Researcher: The target is a head-tail connector protein from Alphaproteobacteria, possibly just one domain of it: MNEWTRLVRTVAPAGPAVTLAEAKRHLRVFHDDDDVDITSMIAAAEASIEGPNGIGIALLSQTWRLSLDHFPCEIIVPLGPVTGVTSVTYRDGAGLEQQVSGLRYDLDQQPLRIWPARDTAWPTITCEPGAVKVTFECGHETLPQDLRWA

The starting minibinder is: HSLSVDELEEKIADSFVDELERIERLYRNGKISKRRARRALLISLELFKIAVRKVQYYVLKPNPDDEASEEFDELEDWLDEVYEEFIEEVDQ

Backbone model:
């Protein structure tokens, strides 16, 4: 199963990774007649990089949720670079949302892998659609100016 | 370098080709004009270069590996080469 189809963005970045003005300057377009078309081209290219079917690189800071039907041995987060794990939650046998306490992961390793706390196991749950949810932050607000359009 | 670096490099390359092929197919199927195809190809190139640079800066740099850095520099050059091939196909 492709884990990418289980990703939902919950907090969008403040704006596009490349502004319309920057794109127009690079394309040498000095009029406004094509603004809608150029904006859609930027969005399409960003989606091919970031989106569920993209390469898994978040360009700007944003928050996502990964849904799983069960706990795997390790949770692999397919979008990054992950900068923080907000929560891992699950639906218990009574149908109530519970939060896993104690997680192990190394933010310097990408794709991020998440394990239960040392000497513990994941909670035992029944497999069902969206039984486990991982909320995480990824991407970075800025890229140094000399790297944007070198 | 690590296996995850090689896998990421391959994913970037494959996704770039897939995106450029999608644009070319839209052009060849009459869905977009030549001018729109050329602009979409260039915008895709520049955004993928930004993605490569973010990987180098945020993913590779905390764990420096001169070989991986050079491979990502070569990947950026390769993106240019692939772009030129697609632009030539659209121009024919």
């Amino acid at each position: 199963m492709n884990e990418w189809t289980r990703l939902v963005r919950t907090v969008a970045p403040a704006g596009p990774a490349v502004t319309l003005a920057e794109a127009k300057r690079h394309l040498r377009v000095f009029h406004d007649d094509d603004d809608v078309d150029i904006t859609s081209m930027i969005a399409a290219a960003e989606a091919s990089i970031e989106g569920p079917n993209g390469i898994g690189i978040a360009l700007l800071s944003q928050t996502w949720r990964l849904s799983l039907d069960h706990f795997p041995c390790e949770i692999i987060v397919p979008l990054g670079p992950v900068t923080g794990v907000t929560s891992v939650t699950y639906r218990d046998g009574a149908g109530l949302e519970q939060q896993v306490s104690g997680l192990r992961y190394d933010l310097d390793q990408q794709p991020l892998r998440i394990w239960p706390a040392r000497d513990t196991a994941w909670p035992t749950i029944t497999c069902e659609p969206g039984a486990v949810k991982v909320t995480f932050e990824c991407g970075h607000e800025t890229l140094p100016q000399d790297l944007r359009w070198a | 370098h690590s296996l995850s670096v090689d896998e990421l490099e391959e994913k970037i390359a494959d996704s770039f080709v897939d995106e450029l092929e999608r644009i070319e197919r839209l052009y060849r199927n009459g869905k977009i004009s030549k001018r729109r195809a050329r602009r979409a190809l260039l915008i895709s190139l520049e955004l993928f270069k930004i993605a490569v640079r973010k990987v180098q800066y945020y993913v590779l740099k905390p764990n420096p590996d001169d070989e991986a850095s050079e491979e990502f520099d070569e990947l950026e050059d390769w993106l240019d080469e692939v772009y030129e091939e697609f632009i030539e196909e659209v121009d024919q």

Where does it sit?

Modeller: Mainly its second helix lies across the target's helical residues H26, L27, M41, I42, A45 and I49, reaching loops around I55, L59 and H140 to P144. The structures and binding changes are all computational predictions, not observations.

Researcher: What about the binder swaps H1S and E19R? H1 has no steady contact, and E19 rests on target S48.

Modeller: They are predicted to boost binding, so this variant becomes the current lead. S1 grazes target R113, while R19 spans A44 and S48. Arginine's longer chain may cover more of that helix, though either swap could be responsible.

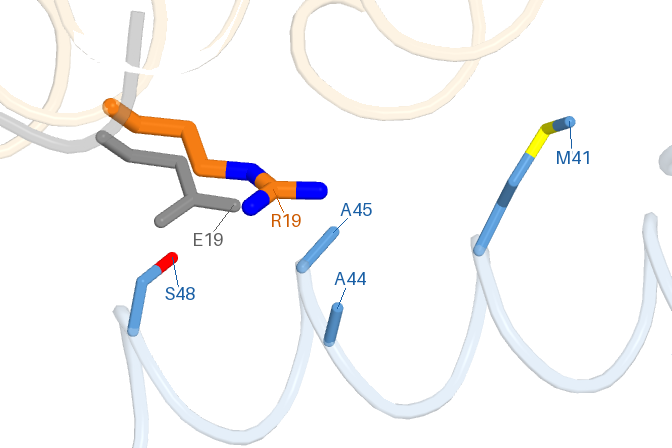
E19R beside target M41, A44, A45 and S48, with the old side chain gray, the new one orange and target residues blue. Here and below, any dashes link polar atoms that lie close in one sampled model; the text goes by what most predictions agree on, which may be fewer bonds.

Researcher: And L42Y with I50V? L42 lies against target H26 and L27; I50 brushes V18 and W149.

Modeller: That variant ranks lower. Y42 adds a hydrogen bond to target H26, but binder E46 stops packing there, and V50 makes only glancing contacts. The ring may crowd its neighbour.

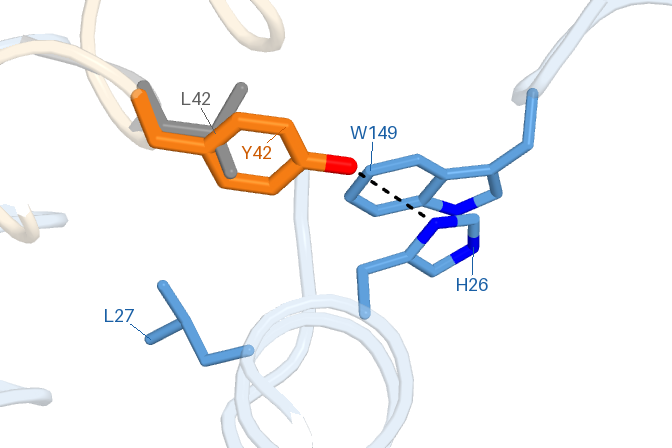
L42Y near target H26, L27 and W149.

Researcher: What of F48N and I50F? F48 touches target I49 and I55, while I50 sits at the margin of contact.

Modeller: A large predicted loss. F50 reaches target A17, L59 and L143, but N48 keeps only I49. A small polar amide is probably a poor cover for those isoleucines, though the new ring could also contribute.

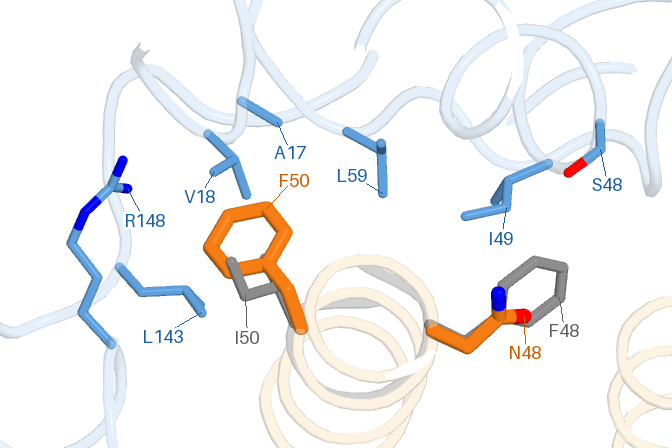
I50F and F48N among target A17, V18, I49, L59 and L143.

Researcher: How about A40I and L47I? A40 skims target M41, and L47 nestles among V18, I42, A45 and E46.

Modeller: The pair is predicted to impair binding severely, and the pose shifts. Both isoleucines meet target M41, and I47 retains just I42 of the old partners. Branching close to the backbone may keep the helix from seating as before.

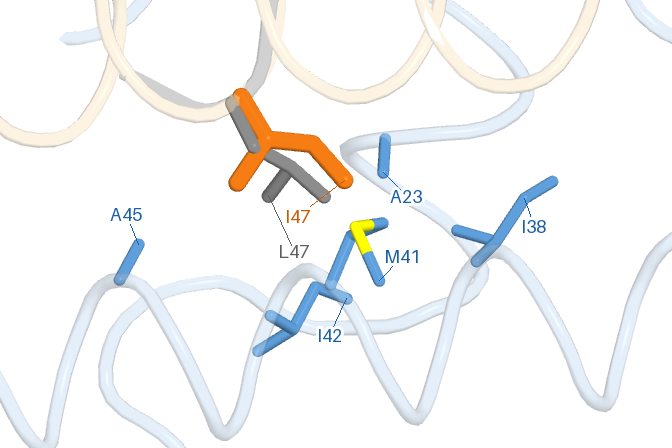
L47I near target M41, I42 and A45, with the old binder laid onto the new pose.

Researcher: Take L42T with E46V. L42 contacts target H26 and L27, and binder E46 hydrogen-bonds to H26 and packs against it and W149.

Modeller: This is a predicted gain and becomes the current lead. T42 holds target L27, V46 packs against V18 and H26, and binder K61 gains a salt bridge to target D108. Compact side chains may suit this partly greasy patch better than a carboxylate does.

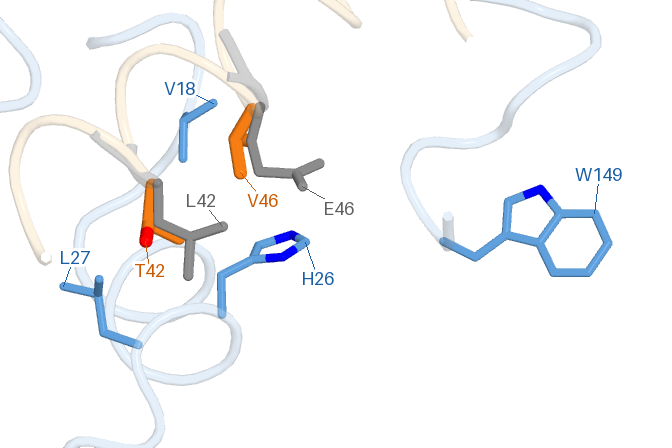
E46V and L42T by target V18, H26, L27 and W149.

Researcher: What do S15Y and R53F do? S15 lightly touches target N53, G54 and I55; R53 leans on L143.

Modeller: They are predicted to diminish binding sharply. Y15 packs on target G54 and I55, and F53 on L143 and W149. Binder V59 loses target Q110, but the contacts hardly explain so large a drop.

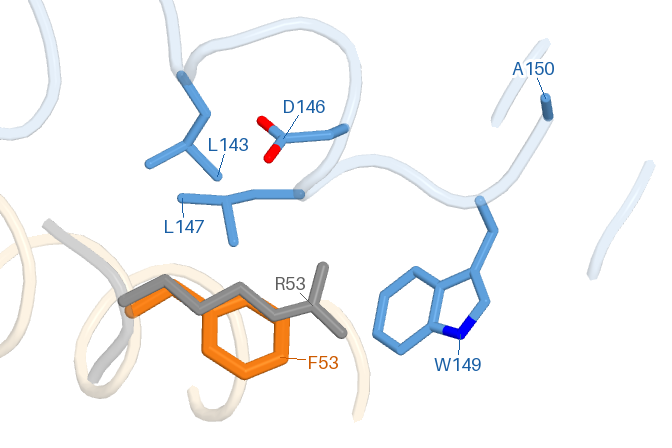
R53F beside target L143, L147 and W149.

Researcher: And I50L with Y58T? I50 grazes target A17, V18, L143 and R148. Y58 covers H140 and T142, hydrogen-bonding to the latter's backbone.

Modeller: Binding is predicted to weaken. L50 meets target A17, while T58 keeps only H140. Threonine probably lacks the reach to lie along this loop.

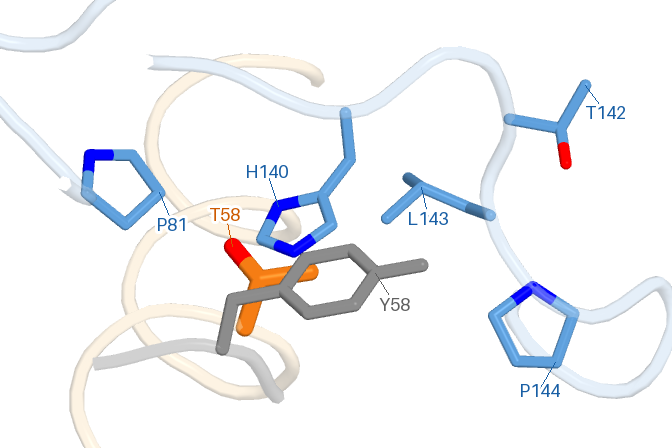
Y58T near target H140, T142 and P144.

Researcher: Consider K11S, R39K, F48M and K54R together. K11 touches target I55 and F48 touches I49. R39 packs on L27 and M41 and pairs with D34. K54 contacts L59 and L143 and hydrogen-bonds to the backbones of L59 and H140.

Modeller: The variant ranks far lower. S11 and M48 barely reach the target, and K39 loses L27. R54 gives up the bond to target H140 and approaches R148, a like charge. Any of these could contribute.

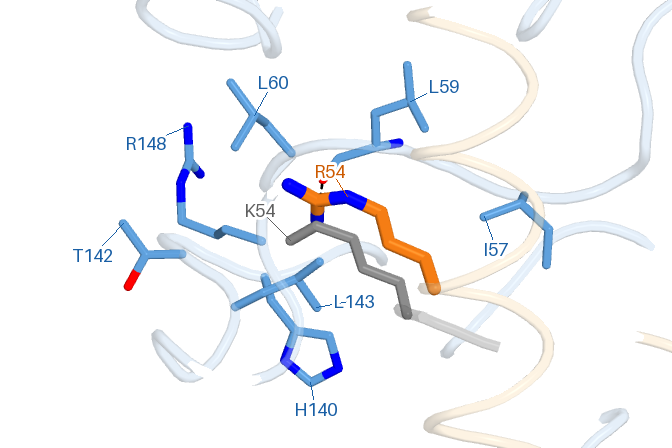
K54R among target L59, H140, L143 and R148.

Researcher: What about K11R, D18N, L47A and F48Y? K11 rests on target I55, D18 has no steady partner, L47 contacts V18, A45 and E46, and F48 meets I49.

Modeller: The set is predicted to be advantageous, making it the current lead. R11 adds a hydrogen bond to target I55's backbone, Y48 keeps I49, N18 stays free and A47 barely makes contact. Less bulk at 47 may let the helix settle, as binder I50 now packs on target V18, but no swap is isolated.

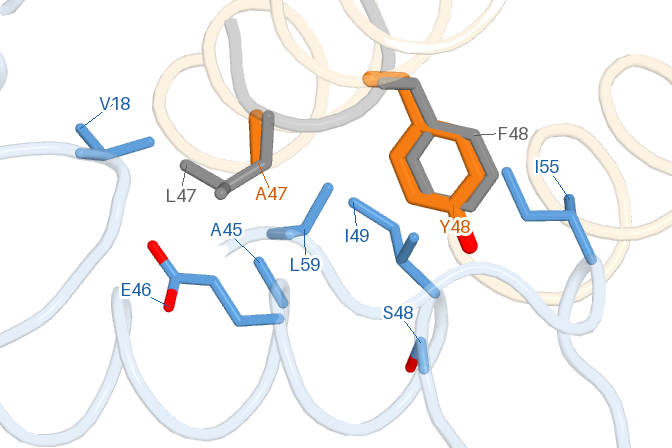
L47A and F48Y by target V18, A45, E46 and I49.

Researcher: How do L3I and Y58D fare? L3 packs on target Q110 and P111, with a backbone-to-backbone hydrogen bond to Q110. Y58 lies against H140.

Modeller: A predicted loss. I3 only brushes target P111, and D58 trades packing on H140 for a hydrogen bond. Both ends of this contact pattern loosen, which probably outweighs the new bond.

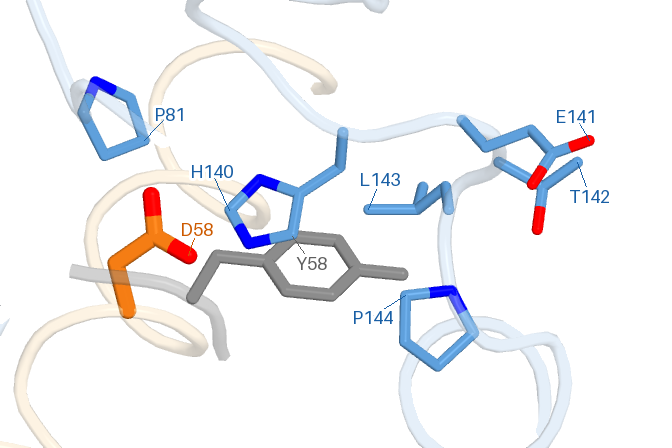
Y58D near target H140, T142 and P144.

Researcher: And Y58D with V46E? Y58 has its H140 contact, and V46 touches target V18 and H26.

Modeller: They are predicted to impair binding. D58 again hydrogen-bonds to target H140. Binder E46 bonds to H26 but leaves V18, and the binder's N-terminus loses Q110 and P111. Polar bonds seem a poor exchange for packing here.

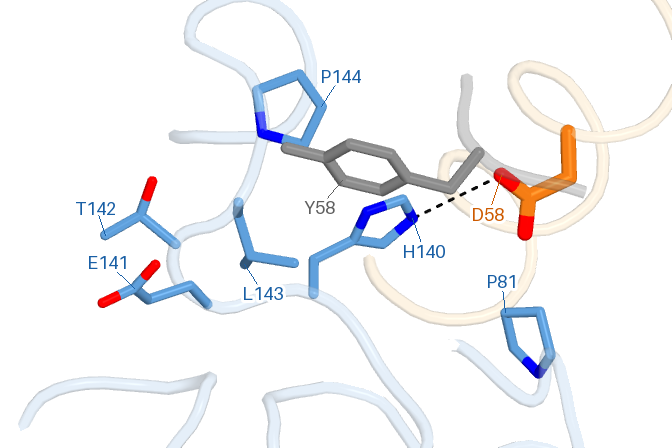
Y58D beside target H140, E141 and T142.

Researcher: What of S1H and Y58N? S1 skims target Q109 to P111 and R113, while Y58 sits on H140.

Modeller: This variant ranks lower. H1 remains peripheral, and N58 both packs and hydrogen-bonds with target H140. Binder K61 loses its salt bridge to target D108, but the local contacts offer little explanation.

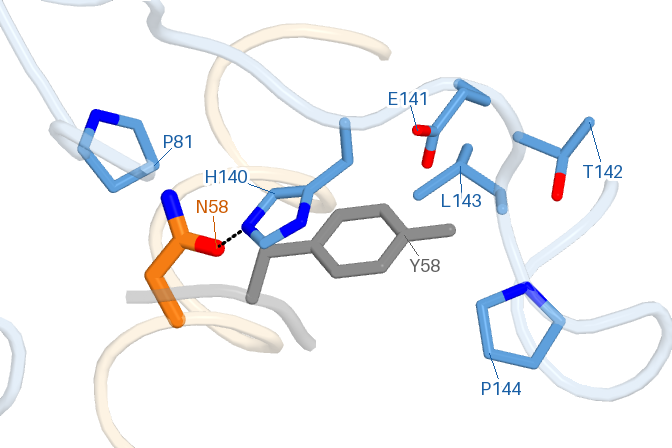
Y58N near target H140, T142 and P144.

Researcher: How about A40L and A47Y? A40 only brushes target M41, as A47 does V18, A45 and I49.

Modeller: They are predicted to diminish binding. L40 packs on target M41, and Y47 presses against A17, V18, A45, E46, I49 and L59. Binder S2 and S15 lose contacts, so the added bulk may prop the binder away elsewhere.

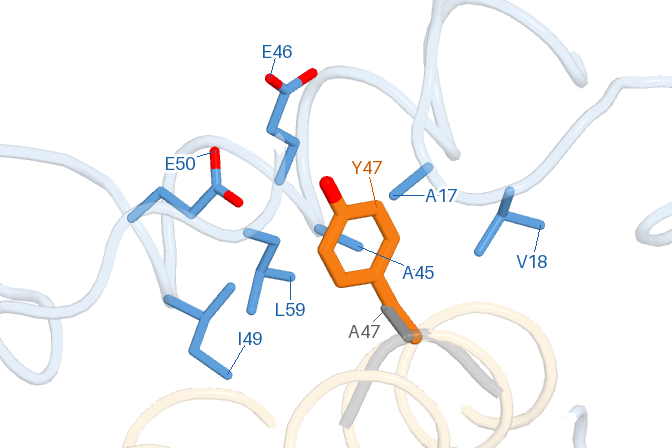
A47Y among target A17, V18, A45, E46, I49 and L59.

Researcher: And R11I with Y48T? R11 packs on target I55 and bonds to its backbone; Y48 covers I49.

Modeller: That pairing is predicted to be very damaging. I11 still touches target I55, but its side chain cannot donate a hydrogen bond, and T48 scarcely reaches I49. Both losses plausibly matter.

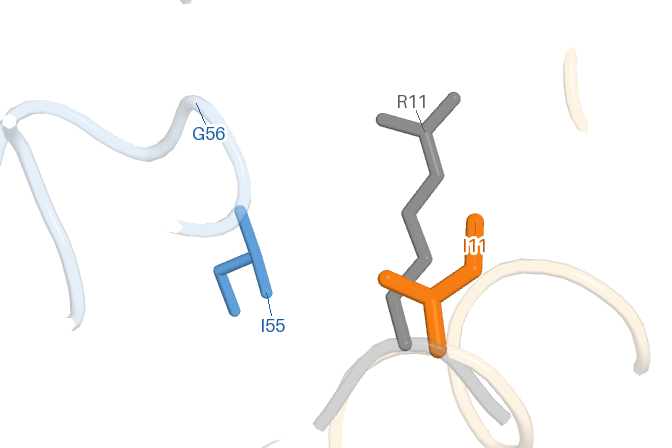
R11I beside target I55 and G56.

Researcher: What happens with I43L and Y57W? I43 sits among target L27, M41 and I42, and Y57 against L143, P144 and L147.

Modeller: The result is a predicted loss. L43 exchanges target I42 for A23, W57 exchanges L143 for H140, and the binder's hydrogen bonds to Q110 disappear. Shape seems to matter even when the chemistry is similar.

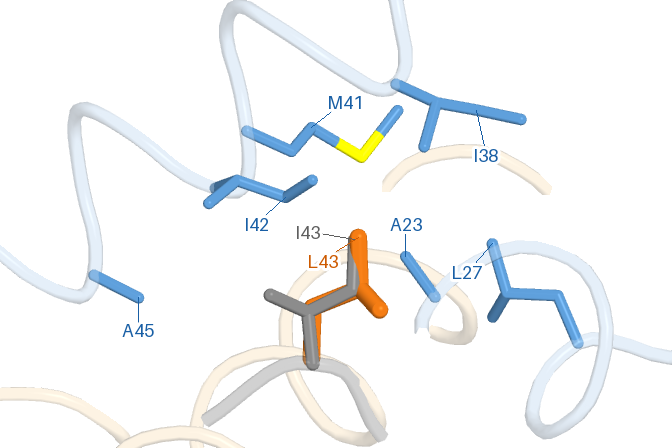
I43L among target A23, L27, M41 and I42.

Researcher: Take R19W and Y58H. R19 spans target A44 and S48, and Y58 contacts H140.

Modeller: They are predicted to be tolerated, with about the same rank, so the current lead stays. W19 adds target A45, and H58 packs on H140 and L143. A ring at 58 may suffice, although the swaps could offset each other.

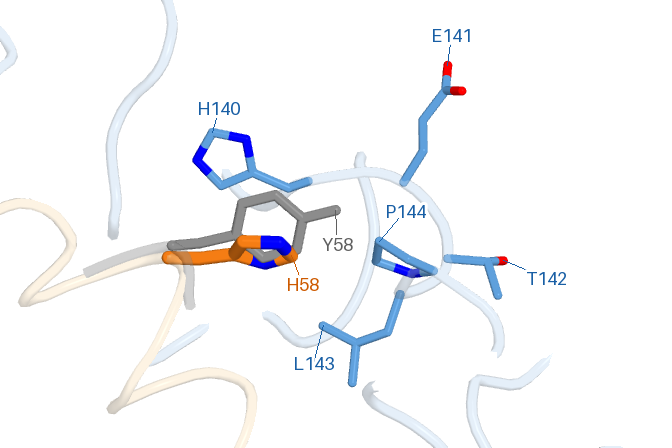
Y58H near target H140 and L143.

Researcher: What about I43M and K54M? I43 contacts target L27, M41 and I42. K54 packs on L59 and L143 and bonds to the L59 and H140 backbones.

Modeller: The variant ranks lower and adopts a different pose. M43 keeps only target M41, while M54 moves among A17, V18, A45, E46, I49 and L59. Methionine lacks lysine's amine, whose hydrogen bonds may fix the helix's position.

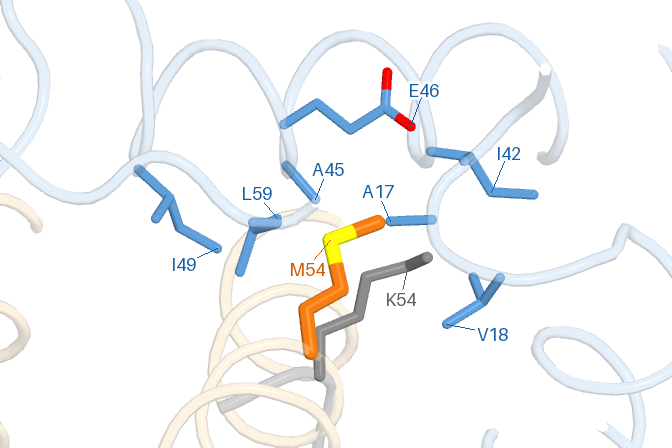
K54M by target V18, A45, I49 and L59, with the old binder laid onto the new pose.

Researcher: And A40K with A51S? A40 grazes target M41, and A51 sits against I49.

Modeller: A steep predicted loss. K40 packs on target M41 and S51 still meets I49, but binder L3 loses Q110 and P111. Placing a charge and a hydroxyl against hydrophobic side chains is probably costly.

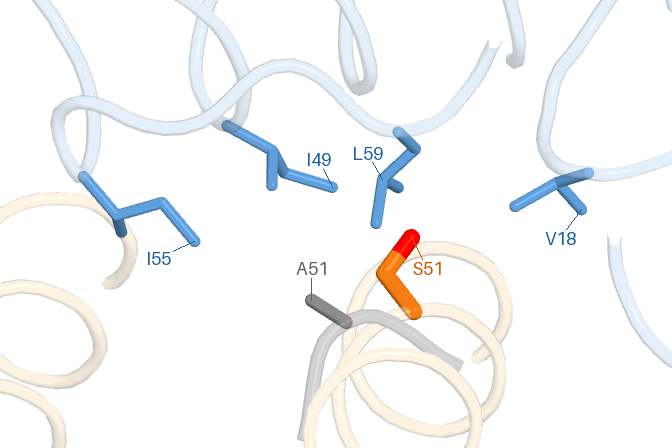
A51S near target V18, I49, I55 and L59.

Researcher: Which design is best overall?

Modeller: The one carrying H1S, K11R, D18N, E19R, L42T, E46V, L47A and F48Y. It ranks far higher than the start, with a confidently predicted interface.

Its sequence is: SSLSVDELEERIADSFVNRLERIERLYRNGKISKRRARRALTISLVAYKIAVRKVQYYVLKPNPDDEASEEFDELEDWLDEVYEEFIEEVDQ

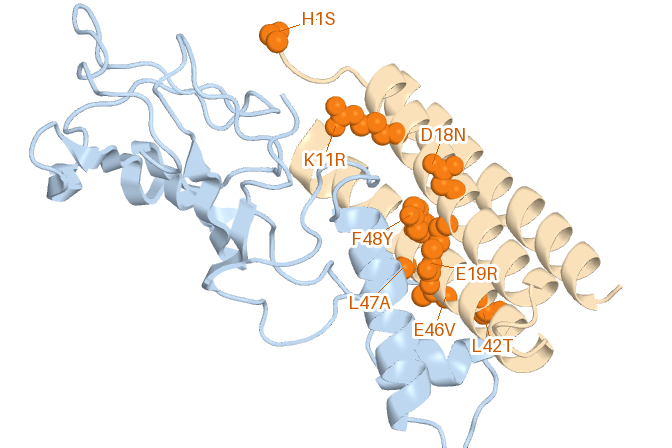
The whole final complex, with the target pale blue, the binder pale orange and side chains that differ from the start as orange spheres.

Researcher: What does this target want from a binder?

Modeller: The predictions favor a closely fitted, mostly nonpolar helix face, though every swap comes with others, so individual preferences are inferences. That face has I43 against target L27, M41 and I42, compact T42 and V46 near H26, and alanines at 40, 47 and 51. It has aromatic rings at 48 over target I49, at 57 by P144 and at 58 on H140.

Around it, the predictions favor K54 and R11 bonding to the target's backbone, binder R35, R36, R39 and K61 pairing with target aspartates, and L3 against target Q110 and P111. They disfavor bulk at the alanine positions, losing the ring at 48 or 58, and replacing K54. More contacts alone do not imply better predicted binding.